# Side-chain swaps in a minibinder against a bacterial thioesterase

Target, a bacterial thioesterase: MDALGHVNNATYFTYFEQARVAWLERLAGSGGHLSPDAGSGPVVVTASCEFRLPITYPATLTVAVLAAPPGRSSIDTCYRLVDAGDQRLYALGAARMVWVDRRSGRSTPLPAGLREALPGAG

Starting minibinder: GKIEIEPRFVDYKNLNEEQKKQARKLRNKLAKKYKKWKKSGGSLQALYIIFQEIDKLFKEVFGKPPFEVTIRVQ

Predicted complex (target, then binder):
Amino acid sequence: MDALGHVNNATYFTYFEQARVAWLERLAGSGGHLSPDAGSGPVVVTASCEFRLPITYPATLTVAVLAAPPGRSSIDTCYRLVDAGDQRLYALGAARMVWVDRRSGRSTPLPAGLREALPGAG
Amino acid sequence: GKIEIEPRFVDYKNLNEEQKKQARKLRNKLAKKYKKWKKSGGSLQALYIIFQEIDKLFKEVFGKPPFEVTIRVQ
């Protein structure tokens, strides 16, 4: 919270991240691909936010997540952050994540189960 | 502040076969809109319009968005 009672701009990325994690857990629920013990997993390589309005505490927010058709090892996601009550637009966001082999650090193909759950995968 | 998160989504596993066909068609429509959006420069304003359109379609068919979370900030 800044001196004017507003959410810090950096915190908007935390809201996007929380939505992204929940979304991935939903997609990967039977696959275990998000486990720390998995041999590969996602790494966020870019993230951006277009700040439209300040958020004042307290707030109830809605974050929508949309995914692009995946690349071989990548998923582009976009975020809409609005007020849950009056739907005013606080921010739009984007992030790219890449699936990497945890041992080597090299990119790997998305797990097949995850790919099948994404739009345009067929 | 403390953050509490509550996801809302269409649970594909609980859909009957007709609903699964509808969900697949809507997801494919999203994929086409997204590809066109990327080719046209990928503006976030244009993306907001795509969010509104897809959200409306899912709510009309399923009463729920494709995926969203509610976050309470105190």

All structures and binding outcomes described here were computed, not measured.

## Round 1

The binder swap R72->L reduced predicted binding relative to the starting design. In strand 2, arginine had only grazed target A59 and T60, whereas leucine packed against T60. Elsewhere, binder D11 lost its salt bridge to target R26, which may have offset the added packing. The swap was dropped.

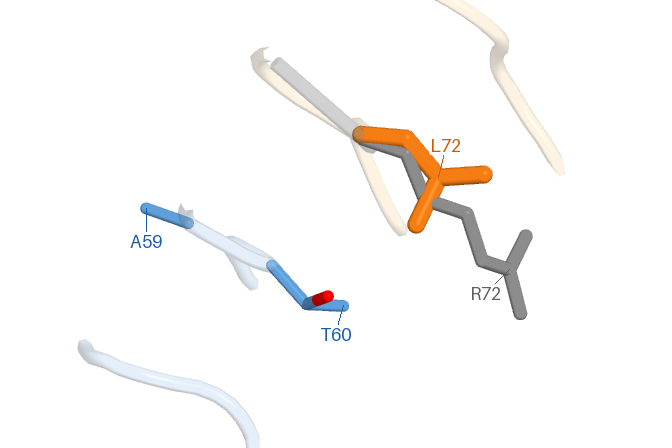
Binder swap R72->L beside target A59 and T60, with the old side chain in gray, the new one in orange and target residues in blue. In every panel, a dashed line is a polar contact in that particular model; the description keeps to bonds found in a majority of the models.

## Round 2

F9->N + R27->M + I71->Q was inferior to the starting design by the score. The loop asparagine formed a hydrogen bond to target R26, and the strand 2 glutamine formed one to the backbone of target Y15. In helix 1, methionine exchanged a hydrogen bond to the target A117 backbone for packing on P119 and G120. Possibly outweighing these gains, binder K59 came near the like-charged target R80, and binder V69 lost contact with target V63.

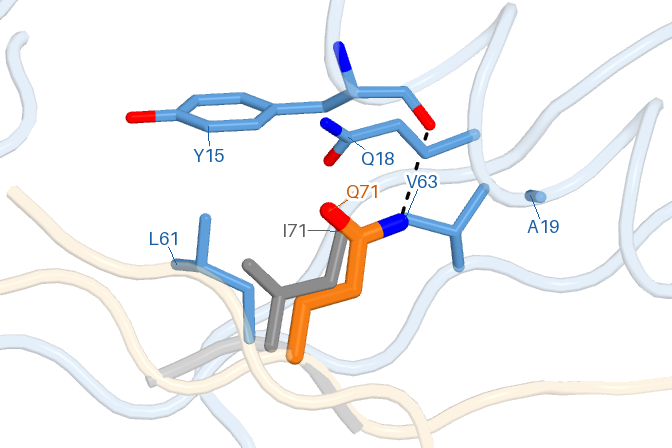
Binder swap I71->Q with target Y15, Q18, A19, L61 and V63.

## Round 3

With Y48->N, predicted binding improved greatly. The helix 2 tyrosine had rested on target R80, L89 and L92. Asparagine gave up L89, kept the other two contacts and added a hydrogen bond to R80. Binder Q52 also settled against target R80, although binder D11 lost its salt bridge to target R26. A short amide able to accept a hydrogen bond probably suited the arginine better than a bulky ring did. This became the best design so far.

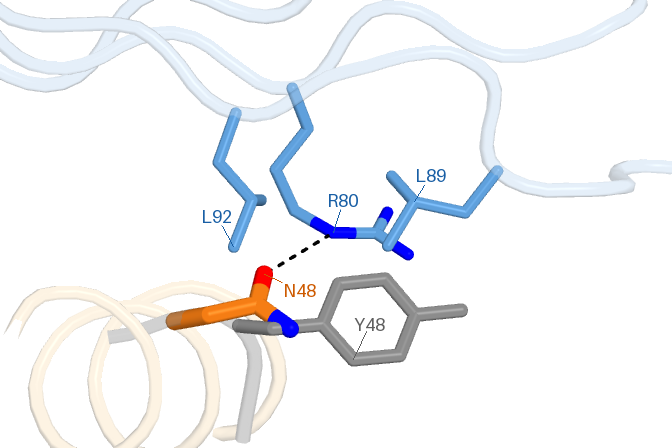
Binder swap Y48->N with target R80, L89 and L92.

## Round 4

The modelled interface deteriorated with F51->Y + E68->Q + I71->V. The two strand 2 swaps preserved their contacts. In helix 2, phenylalanine had lain against target A64, V65, L66, C78, Y79 and R80, of which tyrosine retained A64, L66 and R80. Its hydroxyl may have fitted this largely nonpolar patch poorly, although the round did not separate the swaps.

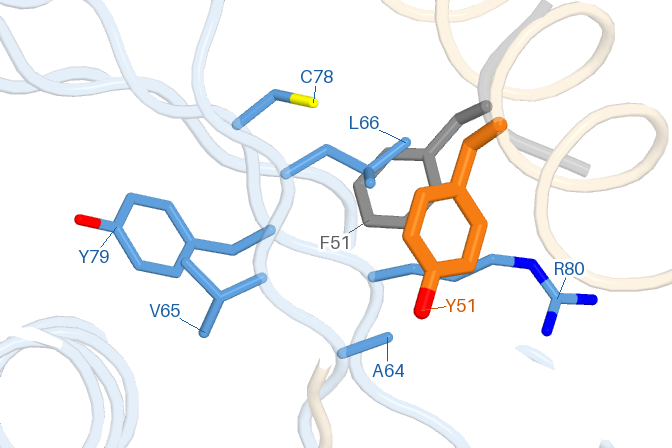
Binder swap F51->Y with target A64, V65, L66, C78, Y79 and R80.

## Round 5

R27->S + A31->P was expected to hurt binding severely. These helix 1 positions had touched target P119 and P69, respectively, and neither replacement held a lasting contact. Hydrogen bonds from binder Y34 to target D76 and from binder N48 to target R80 also disappeared. Proline lacks the backbone hydrogen that a helix uses for bonding, so distortion of helix 1 was a plausible contributor.

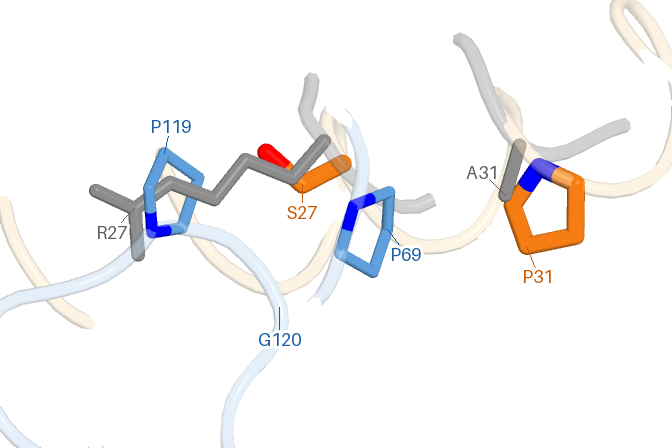
Binder swaps R27->S + A31->P near target P69, P119 and G120, with the old binder overlaid on the new pose.

## Round 6

F51->R + I54->L reduced predicted binding. Within helix 2, arginine lost the phenylalanine's contacts with target V65 and Y79 and placed a positive charge near target R80. Leucine only brushed target L66, where isoleucine had packed. Either charge repulsion or looser packing could have contributed.

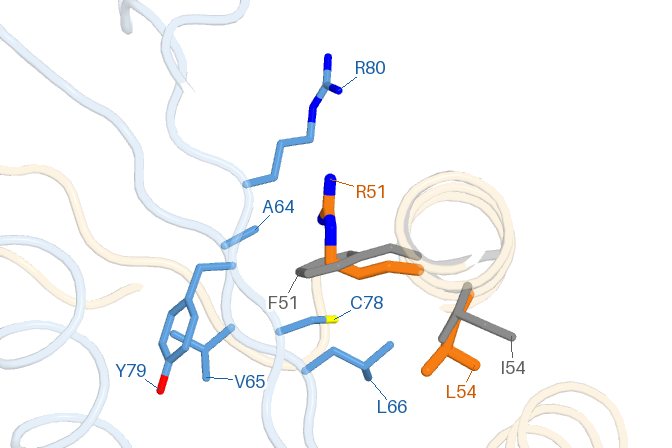
Binder swaps F51->R + I54->L with target A64, V65, L66, C78, Y79 and R80.

## Round 7

By the score, Q52->Y + F67->I was far inferior to the best design so far. The helix 2 tyrosine scarcely reached target R80, against which glutamine had packed. In the loop before strand 2, isoleucine kept target W23 and V65, including the backbone hydrogen bond to V65, but lost A22 and R26. The smaller, branched side chain apparently could not span the surface covered by the ring.

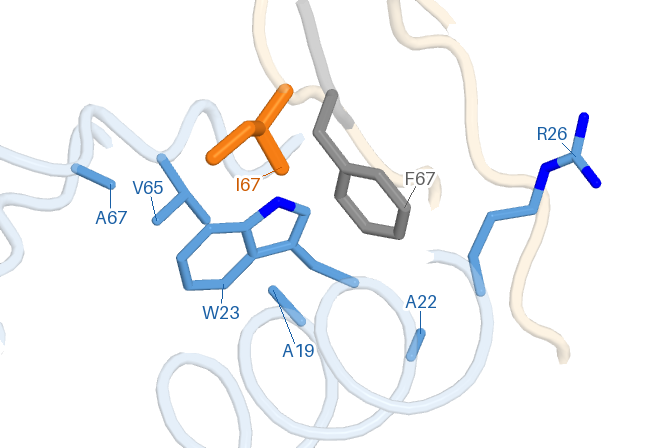
Binder swap F67->I with target A22, W23, R26 and V65.

## Round 8

I3->M + A46->G + T70->I improved predicted binding. In strand 1, methionine lay on target T14 and Y15 in place of Q18. In strand 2, isoleucine packed on target T62, which threonine had only skimmed. Binder position 46, in helix 2, had no stable contact before or after.

Elsewhere, binder A31 gained contact with target P119 and binder K38 was no longer near the like-charged target R96, while binder Y34 lost its hydrogen bond to target D76. Better nonpolar packing by the strands was a plausible explanation, but no swap was isolated. All three were carried forward.

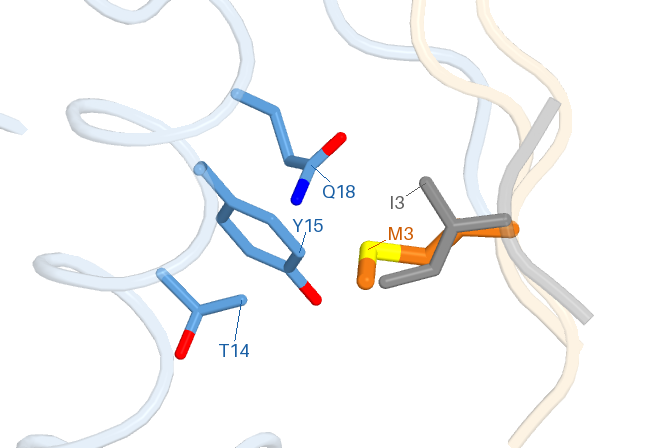
Binder swap I3->M with target T14, Y15 and Q18.

## Round 9

After R27->P + F51->V, the modelled interface deteriorated sharply. Proline touched target P119 and G120 but lost the arginine's hydrogen bond to the target A117 backbone. Valine retained only target L66 from the broad patch under the phenylalanine. Binder L30 and A31 also lost packing, consistent with a disturbed helix 1 alongside an underfilled site at helix 2.

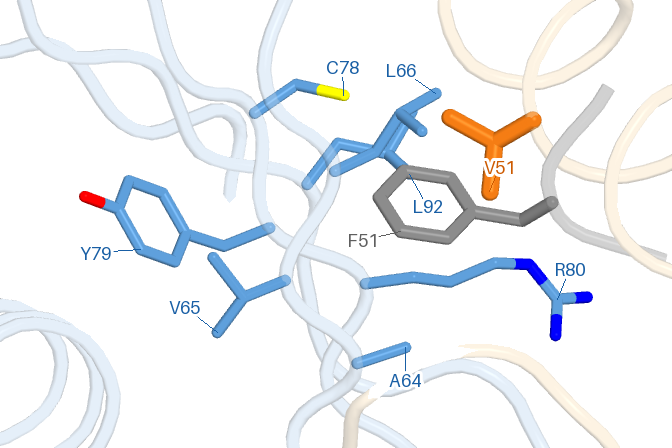
Binder swap F51->V with target A64, V65, L66, C78, Y79, R80 and L92.

## Round 10

Predicted binding was greatly reduced by A31->E + E68->D + V69->A. The helix 1 glutamate contacted target P69 instead of P119. In strand 2, aspartate kept the existing contacts, while alanine preserved the backbone hydrogen bond to target V63 but no longer packed against it. Binder R27, L44 and F67 also lost interactions. Reduced nonpolar coverage may have mattered, but its share could not be separated.

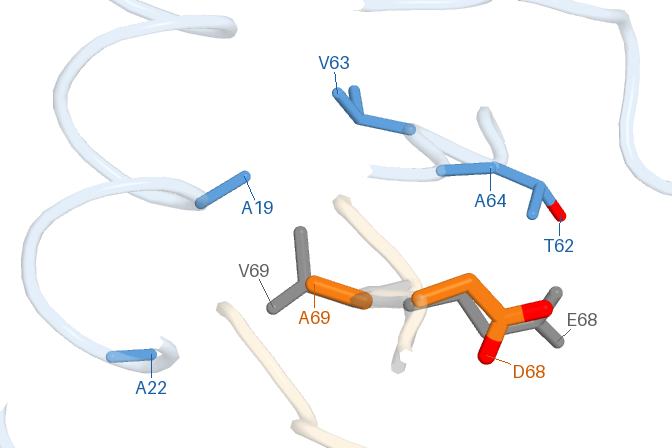
Binder swaps E68->D + V69->A with target A19, A22, T62, V63 and A64.

## Round 11

N48->Q + I70->T was expected to hurt binding. Glutamine lay against target L89 and L92 without the hydrogen bond to R80, suggesting that its extra methylene misplaced the amide. Restoring threonine in strand 2 loosened the contact with target T62. A new salt bridge between binder D55 and target R80 evidently did not compensate.

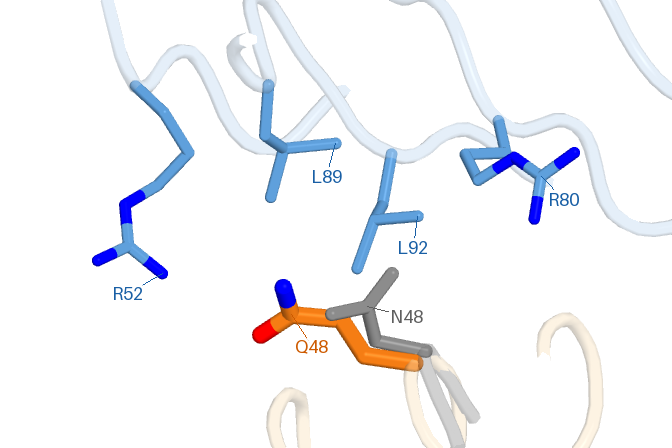
Binder swap N48->Q with target R52, R80, L89 and L92.

## Round 12

The pair L30->M + F51->W proved far inferior by the score. Methionine in helix 1 kept the leucine's contacts with target L66 and P119. Tryptophan, despite its size, lost target V65, C78, Y79 and L92. Its larger ring may have been unable to seat as phenylalanine did, although a cost from methionine could not be excluded.

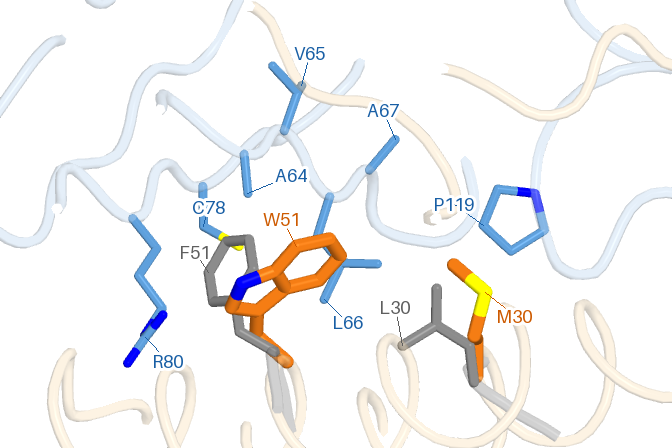
Binder swaps L30->M + F51->W with target A64, V65, L66, C78, R80 and P119.

## Round 13

L47->G reduced predicted binding. The helix 2 leucine had packed on target C78, whereas glycine made no persistent contact. Gains elsewhere included binder W37 on target C78 and a salt bridge from binder K38 to target D76. Removing a nonpolar side chain, together with glycine's low helix propensity, probably outweighed them.

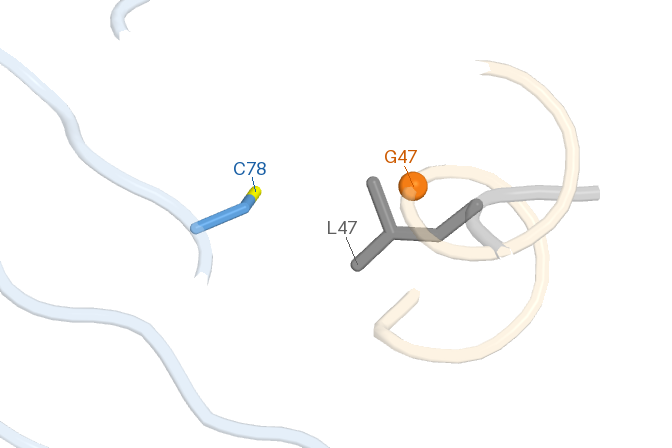
Binder swap L47->G with target C78.

## Round 14

The modelled interface deteriorated markedly with P7->R + F67->I + Q74->E. Arginine in strand 1 gained packing on target A22 and a salt bridge to target E25. The terminal glutamate, like glutamine, hardly touched target Y57 and P58. Isoleucine lost target A22 and the backbone hydrogen bond to target V65, and neighbouring binder E68 and V69 lost packing. Together with round 7, this suggested a need for the ring at binder position 67, though that swap was never tested alone.

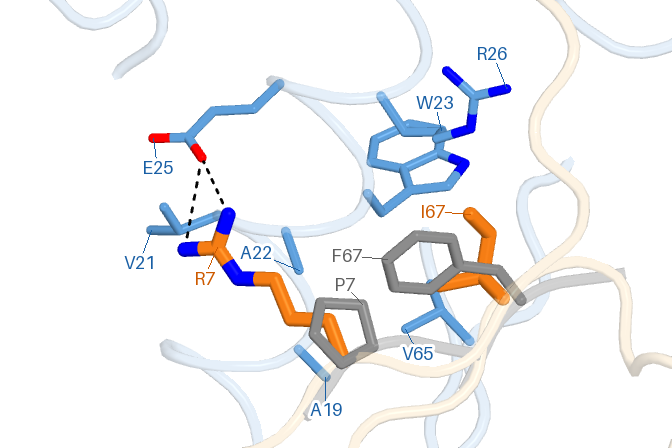
Binder swaps P7->R + F67->I with target A22, W23, E25, R26 and V65.

## Round 15

On its own, F51->Y was inferior by the score. Tyrosine formed hydrogen bonds to the backbone of target C78 and Y79 but lost packing on target A64, V65 and L92. The new bonds apparently did not repay the lost packing and the cost of removing a hydroxyl from water.

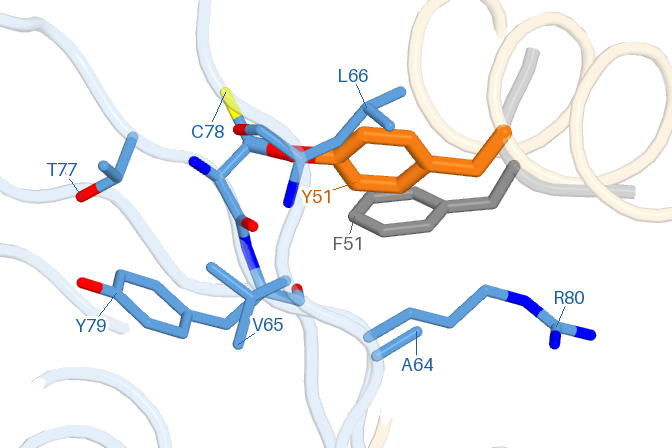
Binder swap F51->Y with target A64, V65, L66, C78, Y79 and R80.

## Round 16

R24->K + R27->L was expected to help binding. In helix 1, binder R24 had lacked a stable contact, whereas lysine formed a hydrogen bond to the target E116 backbone. Leucine gave up the hydrogen bond and packing at target A117 but stayed on P119, a suitable partner for a nonpolar side chain. Binder Y12 also gained contact with target R26. The pair may have divided the polar and nonpolar roles more favorably, and both swaps entered the best design so far.

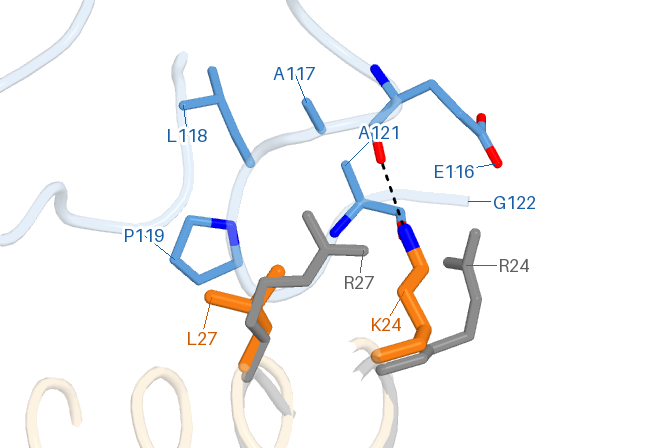
Binder swaps R24->K + R27->L with target E116, A117, L118 and P119.

## Round 17

With P7->A + L30->M, predicted binding was strongly reduced. Alanine in strand 1 lost the proline's marginal contact with target A22, and methionine in helix 1 kept target L66 but lost P119. Binder Y12 and I70 also came away from target R26 and T62, respectively. These modest changes did not fully explain the size of the drop.

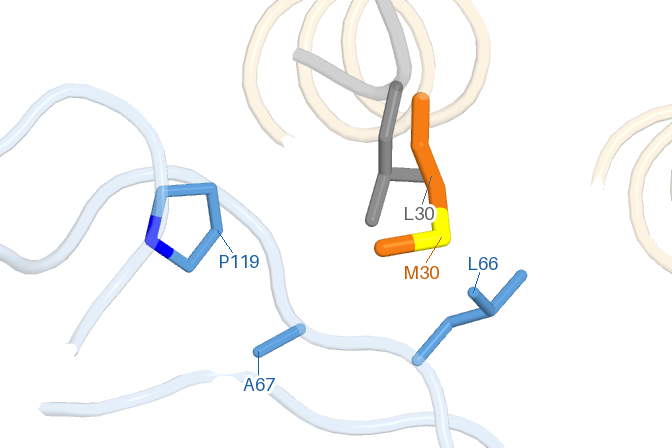
Binder swap L30->M with target L66, A67 and P119.

## Round 18

L44->Q + Q74->P was far inferior by the score. Glutamine in helix 2 still packed on target E50 and L92, and the terminal residue still grazed target Y57 and P58. However, binder R72 and V73 lost packing on target T60 and A59, respectively. Proline may have disturbed the end of strand 2, or the polar amide may have suited target L92 less well than leucine.

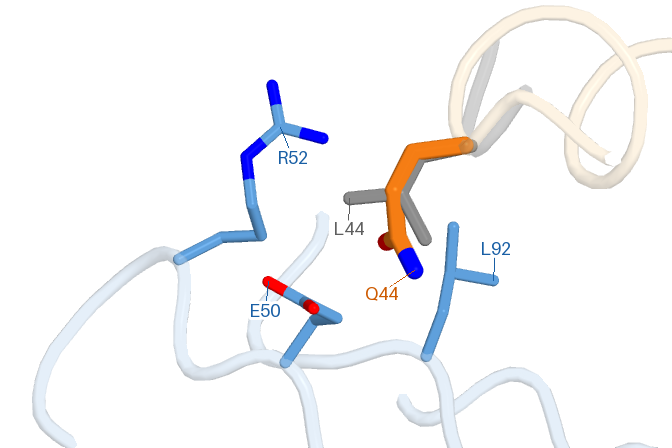
Binder swap L44->Q with target E50, R52 and L92.

## Round 19

N28->L reduced predicted binding. The helix 1 asparagine had lightly touched target G120, and leucine held no stable contact. So small a change offered no clear explanation.

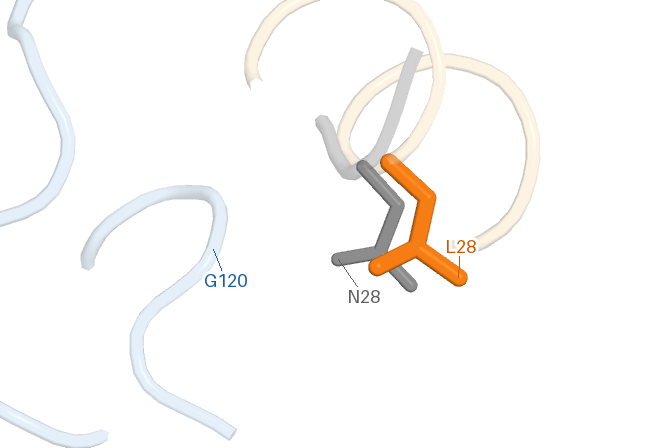
Binder swap N28->L with target G120.

## The final design and what the predictions favored

The best design overall came from round 16 and carried I3->M + R24->K + R27->L + A46->G + Y48->N + T70->I. It was far superior to the starting design by the score, and its interface was predicted with confidence.

Final minibinder: GKMEIEPRFVDYKNLNEEQKKQAKKLLNKLAKKYKKWKKSGGSLQGLNIIFQEIDKLFKEVFGKPPFEVIIRVQ

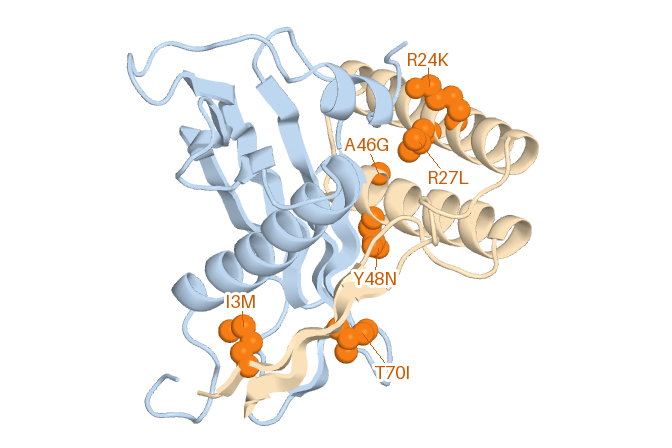
The final complex, with the target in pale blue, the binder in pale orange and side chains that differ from the start as orange spheres.

The predictions favored an interface built around two phenylalanines and a paired strand. Binder F51 covered the largely nonpolar patch around target V65, L66 and C78, and every design with a smaller, larger or more polar residue there fared worse. Binder F67 spanned target A22, W23, R26 and V65. Binder V69, I71 and V73 made backbone hydrogen bonds to target V63, L61 and A59 while supplying branched nonpolar side chains.

Around this core, the clearest preference was for a short amide at binder position 48, hydrogen bonded to target R80. Leucine was preferred to glycine at binder position 47, against target C78. Supported only in combinations were nonpolar binder M3, I70 and L27, on target Y15, T62 and P119, respectively, and binder K24 at the target E116 backbone. Combined swaps likewise argued for keeping binder L30 and L44.

The predictions disfavored designs with proline in helix 1, positive charge beside target R80, or trimmed nonpolar side chains in the core. New hydrogen bonds and salt bridges did not rescue designs that had given up packing at binder F51, F67 or L47.